Interviewer: The target is a GNAT family N-acetyltransferase from Actinomycetes: MPATAAWTIEARAWDDPEGAALRAGQRAELDERYGCDDHEPGPLPSAEDVAVFLMAFGPDGKAVGCGALRALDAVSAEVKRMYVVPGSRGSGVAAALLAALEDAARDRGWTTVKLETGDAQPDAIRFYEREGYHRIPRFGHYVDWDISVCYEKSLA

The starting minibinder is: GMREFASLEEAAAYFREGGIEALQRYLRQVRDYYRAEQEASPEYRLTEEAREFLKLAREMLREELAR

Predicted structure:
């Protein structure tokens, strides 16, 4: 059921201006949702630790979403900065971005993808469960952050 | 370092007095401390007491924002 015919997904530099704007939009939305900017306890993703940064572009050439991978260990990677602009939600672009990130993880030899979302993000929770992720105990920096909800998916 | 409290009652009174600003300041302080400690020692964990204060602060912030 992919609706990917209306978008293109491309790898972009972390510093791409439209990518930076998407990530700023995500941060603003989450800061408002949680009431504080403390919702990310671990190290922030950076150009140095991100293995791939993908952006989705609509037919008009505007960036509508993004997502990133960074290594957790030899066999697993973490999805970070999954975001789709409000006007493009429900279009299938988030699923297309996530599938592309999973393919990038396979290409790099990772067999597991993990991610964290939050207890105030029910739409994200539904989305990842629909995409084949299952709930796991909190991992890494999230173990002491009660608001964190963690997921993983085994890549075949 | 993180601000310490003798009890949950003391913490609640402090947060009630200072409102949203005090809650946000505390949450940022805990995050910054946790990040610094985990950078130096990746297996660092908050104490049970610190987790309880963090949970209290988060609950009180949500209540304040719902008003």

Where do they meet?

Designer: Mostly on acid-rich target loops, around Gly35 to Leu44 and Arg138 to Ile147. The binder faces them with its second and third helices and the connecting loop. Every structure and outcome here is computed, and none is measured.

Interviewer: The first step mutates the binder's second helix. Gain, loss or no change from alanine in place of Gln38?

Designer: A large predicted gain, making this the current lead. Alanine still touches target His141. Binder Tyr34 gains a hydrogen bond to that histidine and binder Arg45 one to the target's Gly140 backbone, though some packing on target Asp37 and Trp145 goes. The smaller side chain may let its neighbours settle closer.

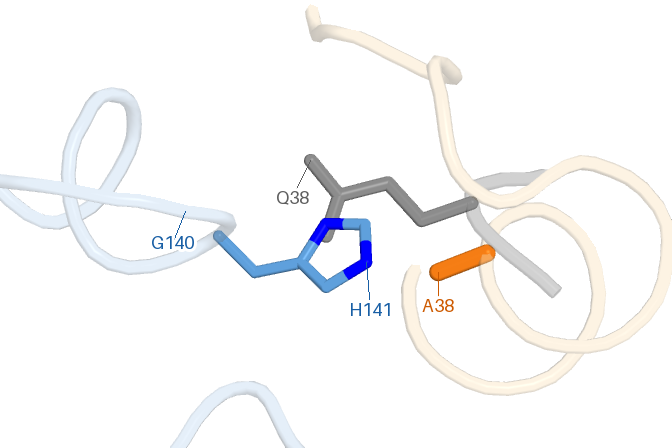
Alanine (orange) in place of Gln38 (gray), with target Gly140 and His141 (blue). Only one of the repeated predictions is pictured each time, with dashes for its possible hydrogen bonds; only those that persist from model to model count as bonds in the text.

Interviewer: Would valine in place of Ala38, tyrosine in place of Leu46 and alanine in place of Leu65 be a step backward?

Designer: Yes, predicted binding worsens sharply, with no reliable pose. Ala38 and Leu46 sit against target His141 and Asp144 respectively, while Leu65 hardly reaches the target. Added bulk may crowd those first two spots, but the effects can't be separated.

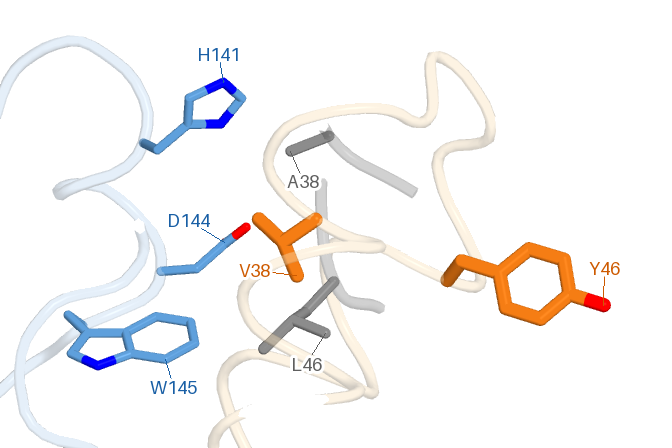
Tyrosine in place of Leu46 and valine in place of Ala38, overlaid on the earlier pose, with target His141, Asp144 and Trp145.

Interviewer: Does tyrosine in place of Arg51 raise, lower or preserve binding?

Designer: It greatly lowers predicted binding. This third-helix arginine forms a salt bridge with target Asp144, which neutral tyrosine cannot do. In this background, losing the charge may be why no convincing complex emerges.

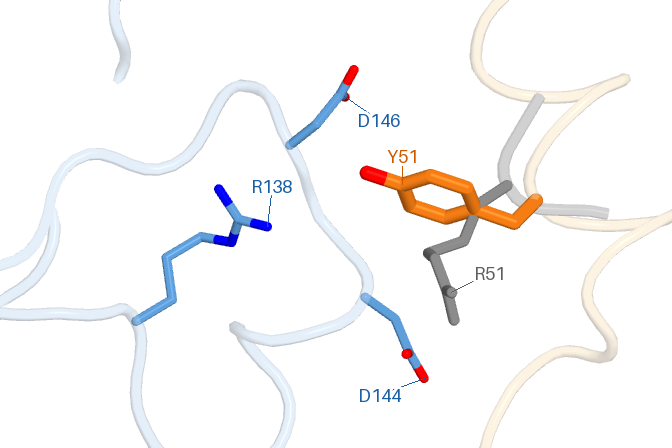
Tyrosine in place of Arg51, with target Arg138, Asp144 and Asp146.

Interviewer: Where does lysine in place of Gln24 land relative to the current lead?

Designer: Far below it, as modelled. Lysine still rests on target Cys36 but lacks glutamine's hydrogen bond to the target's Gly35 backbone. Binder Arg28 and Arg45 also lose contacts, suggesting a wider loosening.

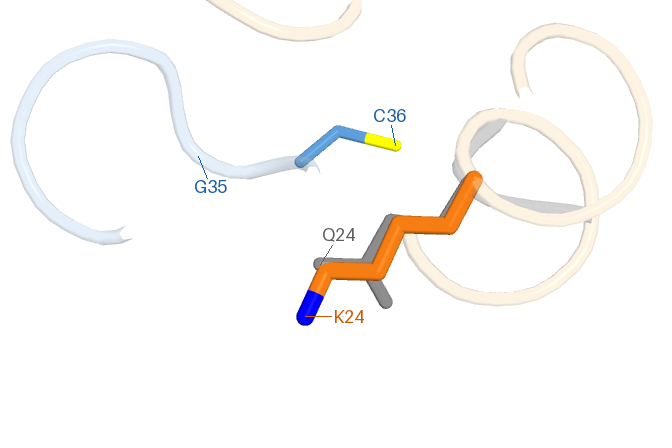
Lysine in place of Gln24, with target Gly35 and Cys36.

Interviewer: How do you rate threonine in place of Arg35, glutamine in place of Arg45 and valine in place of Leu46?

Designer: That variant probably underperforms the current lead by far, and its placement is uncertain. Arg35 hydrogen-bonds to the target backbone at Glu40 and Pro41, Arg45 to target Gly140 and His141, and Leu46 lies against target Asp144. Shorter side chains may not span those gaps.

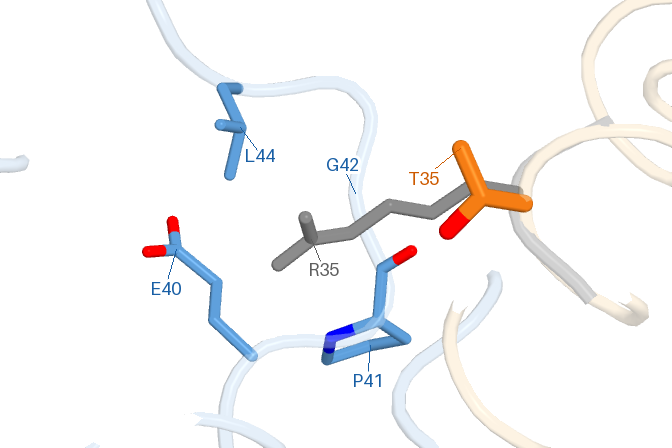
Threonine in place of Arg35, overlaid on the earlier pose, with target Glu40, Pro41 and Leu44.

Interviewer: Gain, loss or no change from lysine in place of Leu27, lysine in place of Arg58 and tyrosine in place of Leu65?

Designer: A heavy predicted loss, without a dependable pose. Leu27 covers target Cys36 and Asp38, Arg58 pairs with target Asp38 and Asp146, and Leu65 is peripheral. Extra positive charge apparently isn't enough, even on an acidic surface.

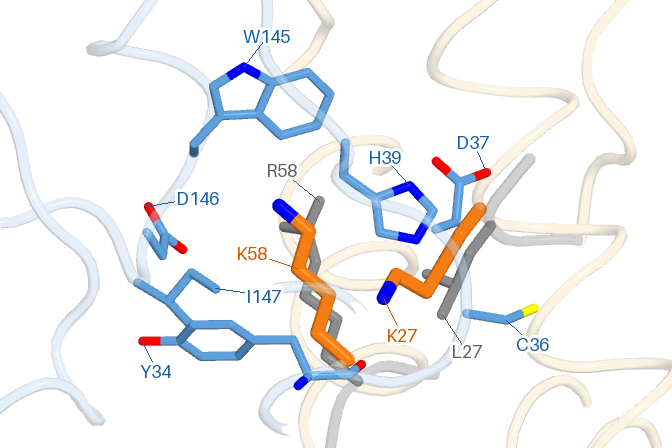
Lysines in place of Arg58 and Leu27, with target Cys36, Trp145, Asp146 and Ile147.

Interviewer: Would aspartate in place of Pro42, alanine in place of Arg45 and lysine in place of Glu63 set the binder back?

Designer: Yes, expected binding is much worse, and the docking is unresolved. Pro42 and Arg45 both hydrogen-bond to target His141, proline through its backbone, whereas Glu63 has no stable partner. Losing proline's rigidity and arginine's reach may unsettle the binder's loop.

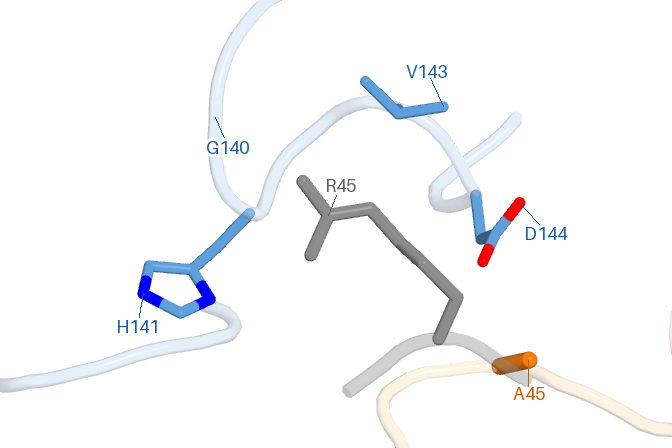
Alanine in place of Arg45, with target Gly140, His141 and Asp144.

Interviewer: Take methionine in place of Arg28, methionine in place of Ala38 and valine in place of Pro42. Is binding raised, lowered or preserved?

Designer: Lowered a great deal in the prediction, with no trustworthy pose. Methionine cannot keep Arg28's salt bridge to target Asp37, and the other mutations alter residues touching target His141. Any of them could contribute.

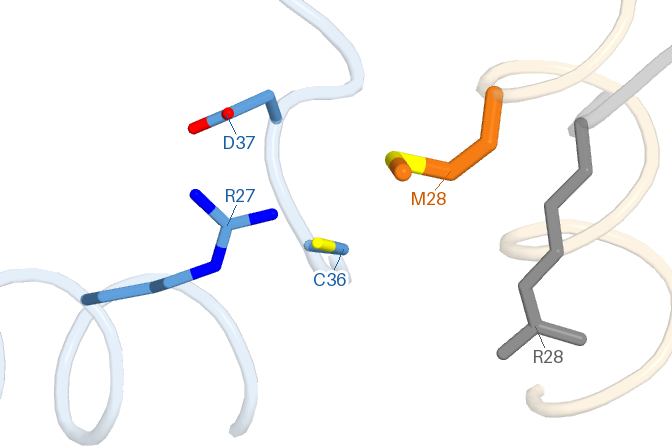
Methionine in place of Arg28, with target Arg27, Cys36 and Asp37.

Interviewer: Where does a variant with isoleucine in place of Arg3, arginine in place of Tyr34 and alanine in place of Arg35 land?

Designer: Far below the current lead, as computed, and without a clear pose. Binder Tyr34 nestles among target Pro41, His141, Asp144 and Trp145, linking both stretches of the site. Losing that ring and Arg35's hydrogen bonds plausibly matters more than changing Arg3, which makes no lasting contact.

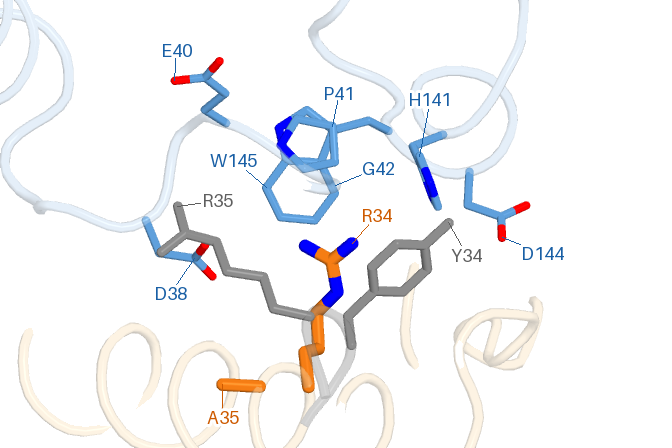
Arginine in place of Tyr34 and alanine in place of Arg35, with target Pro41, His141, Asp144 and Trp145.

Interviewer: Evaluate lysine in place of Gln24, tyrosine in place of Arg51 and arginine in place of Leu54.

Designer: This probably outperforms the current lead, and it takes over, with all three mutations joining Ala38. Arg54 keeps leucine's contact with target Trp145 and adds salt bridges to target Asp38 and Asp146, plus a hydrogen bond to that Asp38's backbone. Tyr51 gives up the salt bridge but lies against target Asp144 and Asp146 and hydrogen-bonds to target Arg138. Lys24 touches target Cys36.

Since Lys24 and Tyr51 each hurt alone, Arg54 plausibly compensates by tying the two acidic stretches together, though no variant isolates it.

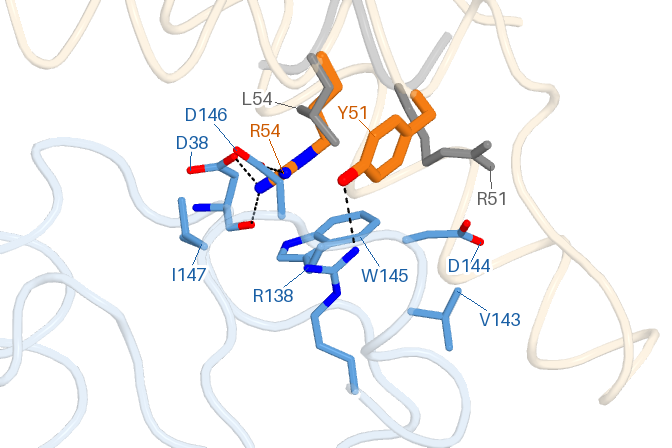
Tyrosine in place of Arg51 and arginine in place of Leu54, with target Asp38, Arg138, Trp145 and Asp146.

Interviewer: Gain, loss or no change from tyrosine in place of Leu46, by itself?

Designer: A large predicted loss, leaving no credible pose. Leu46 fits against target Asp144 and hydrogen-bonds to it through its own backbone. Tyrosine has the same backbone, so its bulkier ring is the likelier problem.

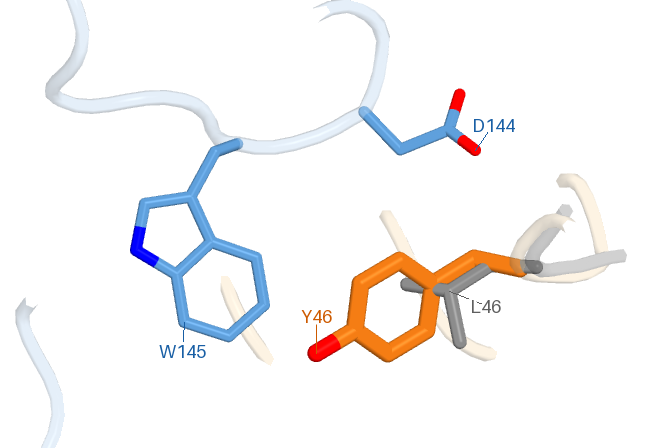
Tyrosine in place of Leu46, with target Asp144 and Trp145.

Interviewer: Would isoleucines in place of Lys24, Leu27 and Tyr44 be a step backward?

Designer: Yes, modelled binding worsens greatly. Position 24 now only grazes target Cys36, while 27 keeps its partners and 44 stays marginal. Farther off, binder Tyr34 loses its hydrogen bond to target Asp144, and binder Arg35 its bond to target Pro41. The second helix may have shifted.

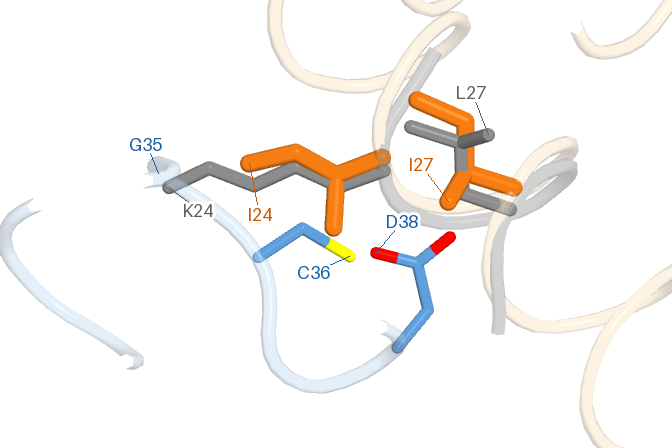
Isoleucines in place of Leu27 and Lys24, with target Gly35, Cys36 and Asp38.

Interviewer: Does glutamate in place of Leu27 raise, lower or preserve binding?

Designer: It lowers predicted binding steeply, and the binder finds no settled position. Leucine offers a nonpolar surface to target Cys36 and Asp38. Glutamate would put a negative charge beside that aspartate, so repulsion is a likely cause.

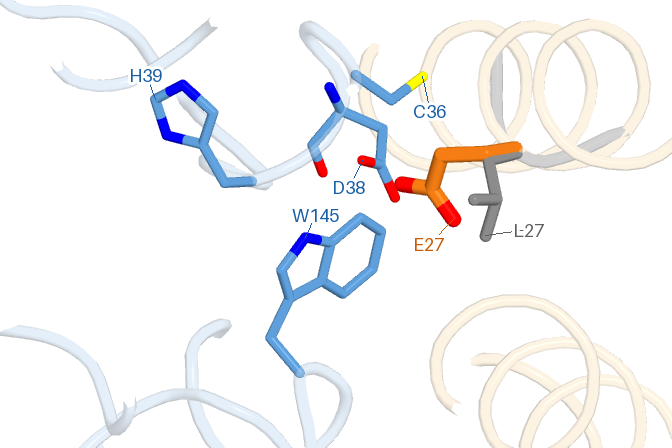
Glutamate in place of Leu27, overlaid on the earlier pose, with target Cys36 and Asp38.

Interviewer: Where do alanine in place of Arg35, lysine in place of Leu46 and glutamate in place of Leu61 leave the design?

Designer: Far below the current lead in the predictions, its pose uncertain. Alanine cannot reach the target backbone at Glu40 and Pro41 as arginine does, and charges replace the leucines lying on target Asp144 and Gly35. The blame can't be divided.

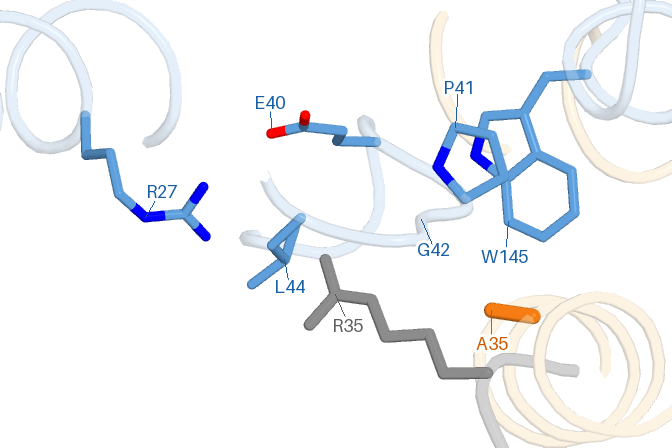
Alanine in place of Arg35, overlaid on the earlier pose, with target Glu40, Pro41 and Leu44.

Interviewer: How does tyrosine in place of Arg54 compare with the current lead?

Designer: It probably underperforms by a wide margin, with no reliable docking. Tyrosine cannot form the salt bridges to target Asp38 and Asp146, which supports the idea that this design depends on them.

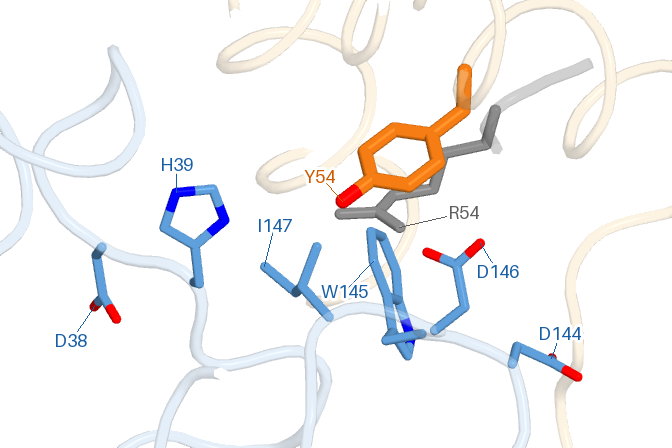
Tyrosine in place of Arg54, with target Asp38, Trp145 and Asp146.

Interviewer: Gain, loss or no change from asparagine in place of Lys55?

Designer: A large computed loss. Both residues touch target Asp146, so the local contact doesn't explain it. Elsewhere, binder Ala38 and Pro42 lose their contacts with target His141, and binder Tyr34 its hydrogen bond to target Asp144. Less positive charge near these acids may alter how the binder sits.

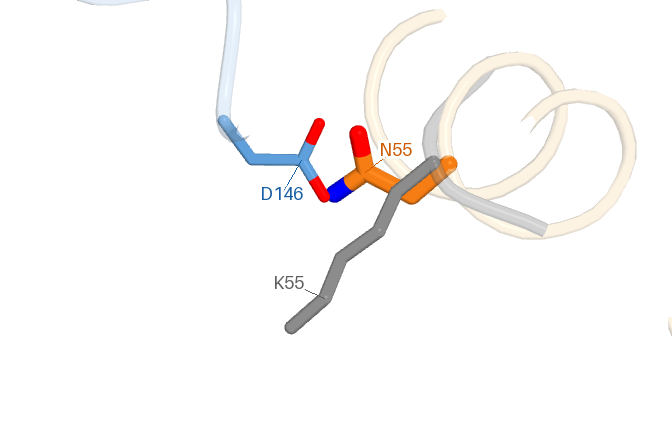
Asparagine in place of Lys55, with target Asp146.

Interviewer: Which design is best overall?

Designer: The one carrying Lys24, Ala38, Tyr51 and Arg54, predicted to bind far better than the start: GMREFASLEEAAAYFREGGIEALKRYLRQVRDYYRAEAEASPEYRLTEEAYEFRKLAREMLREELAR

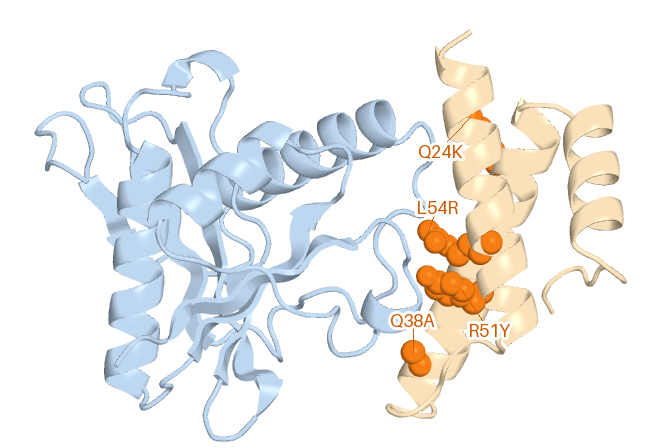
The final complex, with the target pale blue, the binder pale orange and side chains that differ from the start as orange spheres.

Interviewer: So what does this target want from a binder?

Designer: The predictions favor well-placed arginines: binder positions 28 and 31 against target Asp37, 54 between target Asp38 and Asp146, 58 by target Asp38, and 62 by target Asp119. They also favor the binder's Arg35 and Arg45 for reaching target backbone, its Tyr34 ring spanning the site, and lysine at 55. Packing is best served by a small residue at binder position 38 and leucines at 27 and 46.

They disfavor an acid at binder position 27, tyrosine at 46 or 54, and asparagine at 55. Context matters too: the binder's Lys24 and Tyr51 each fare badly alone, and are favored here only together with Arg54.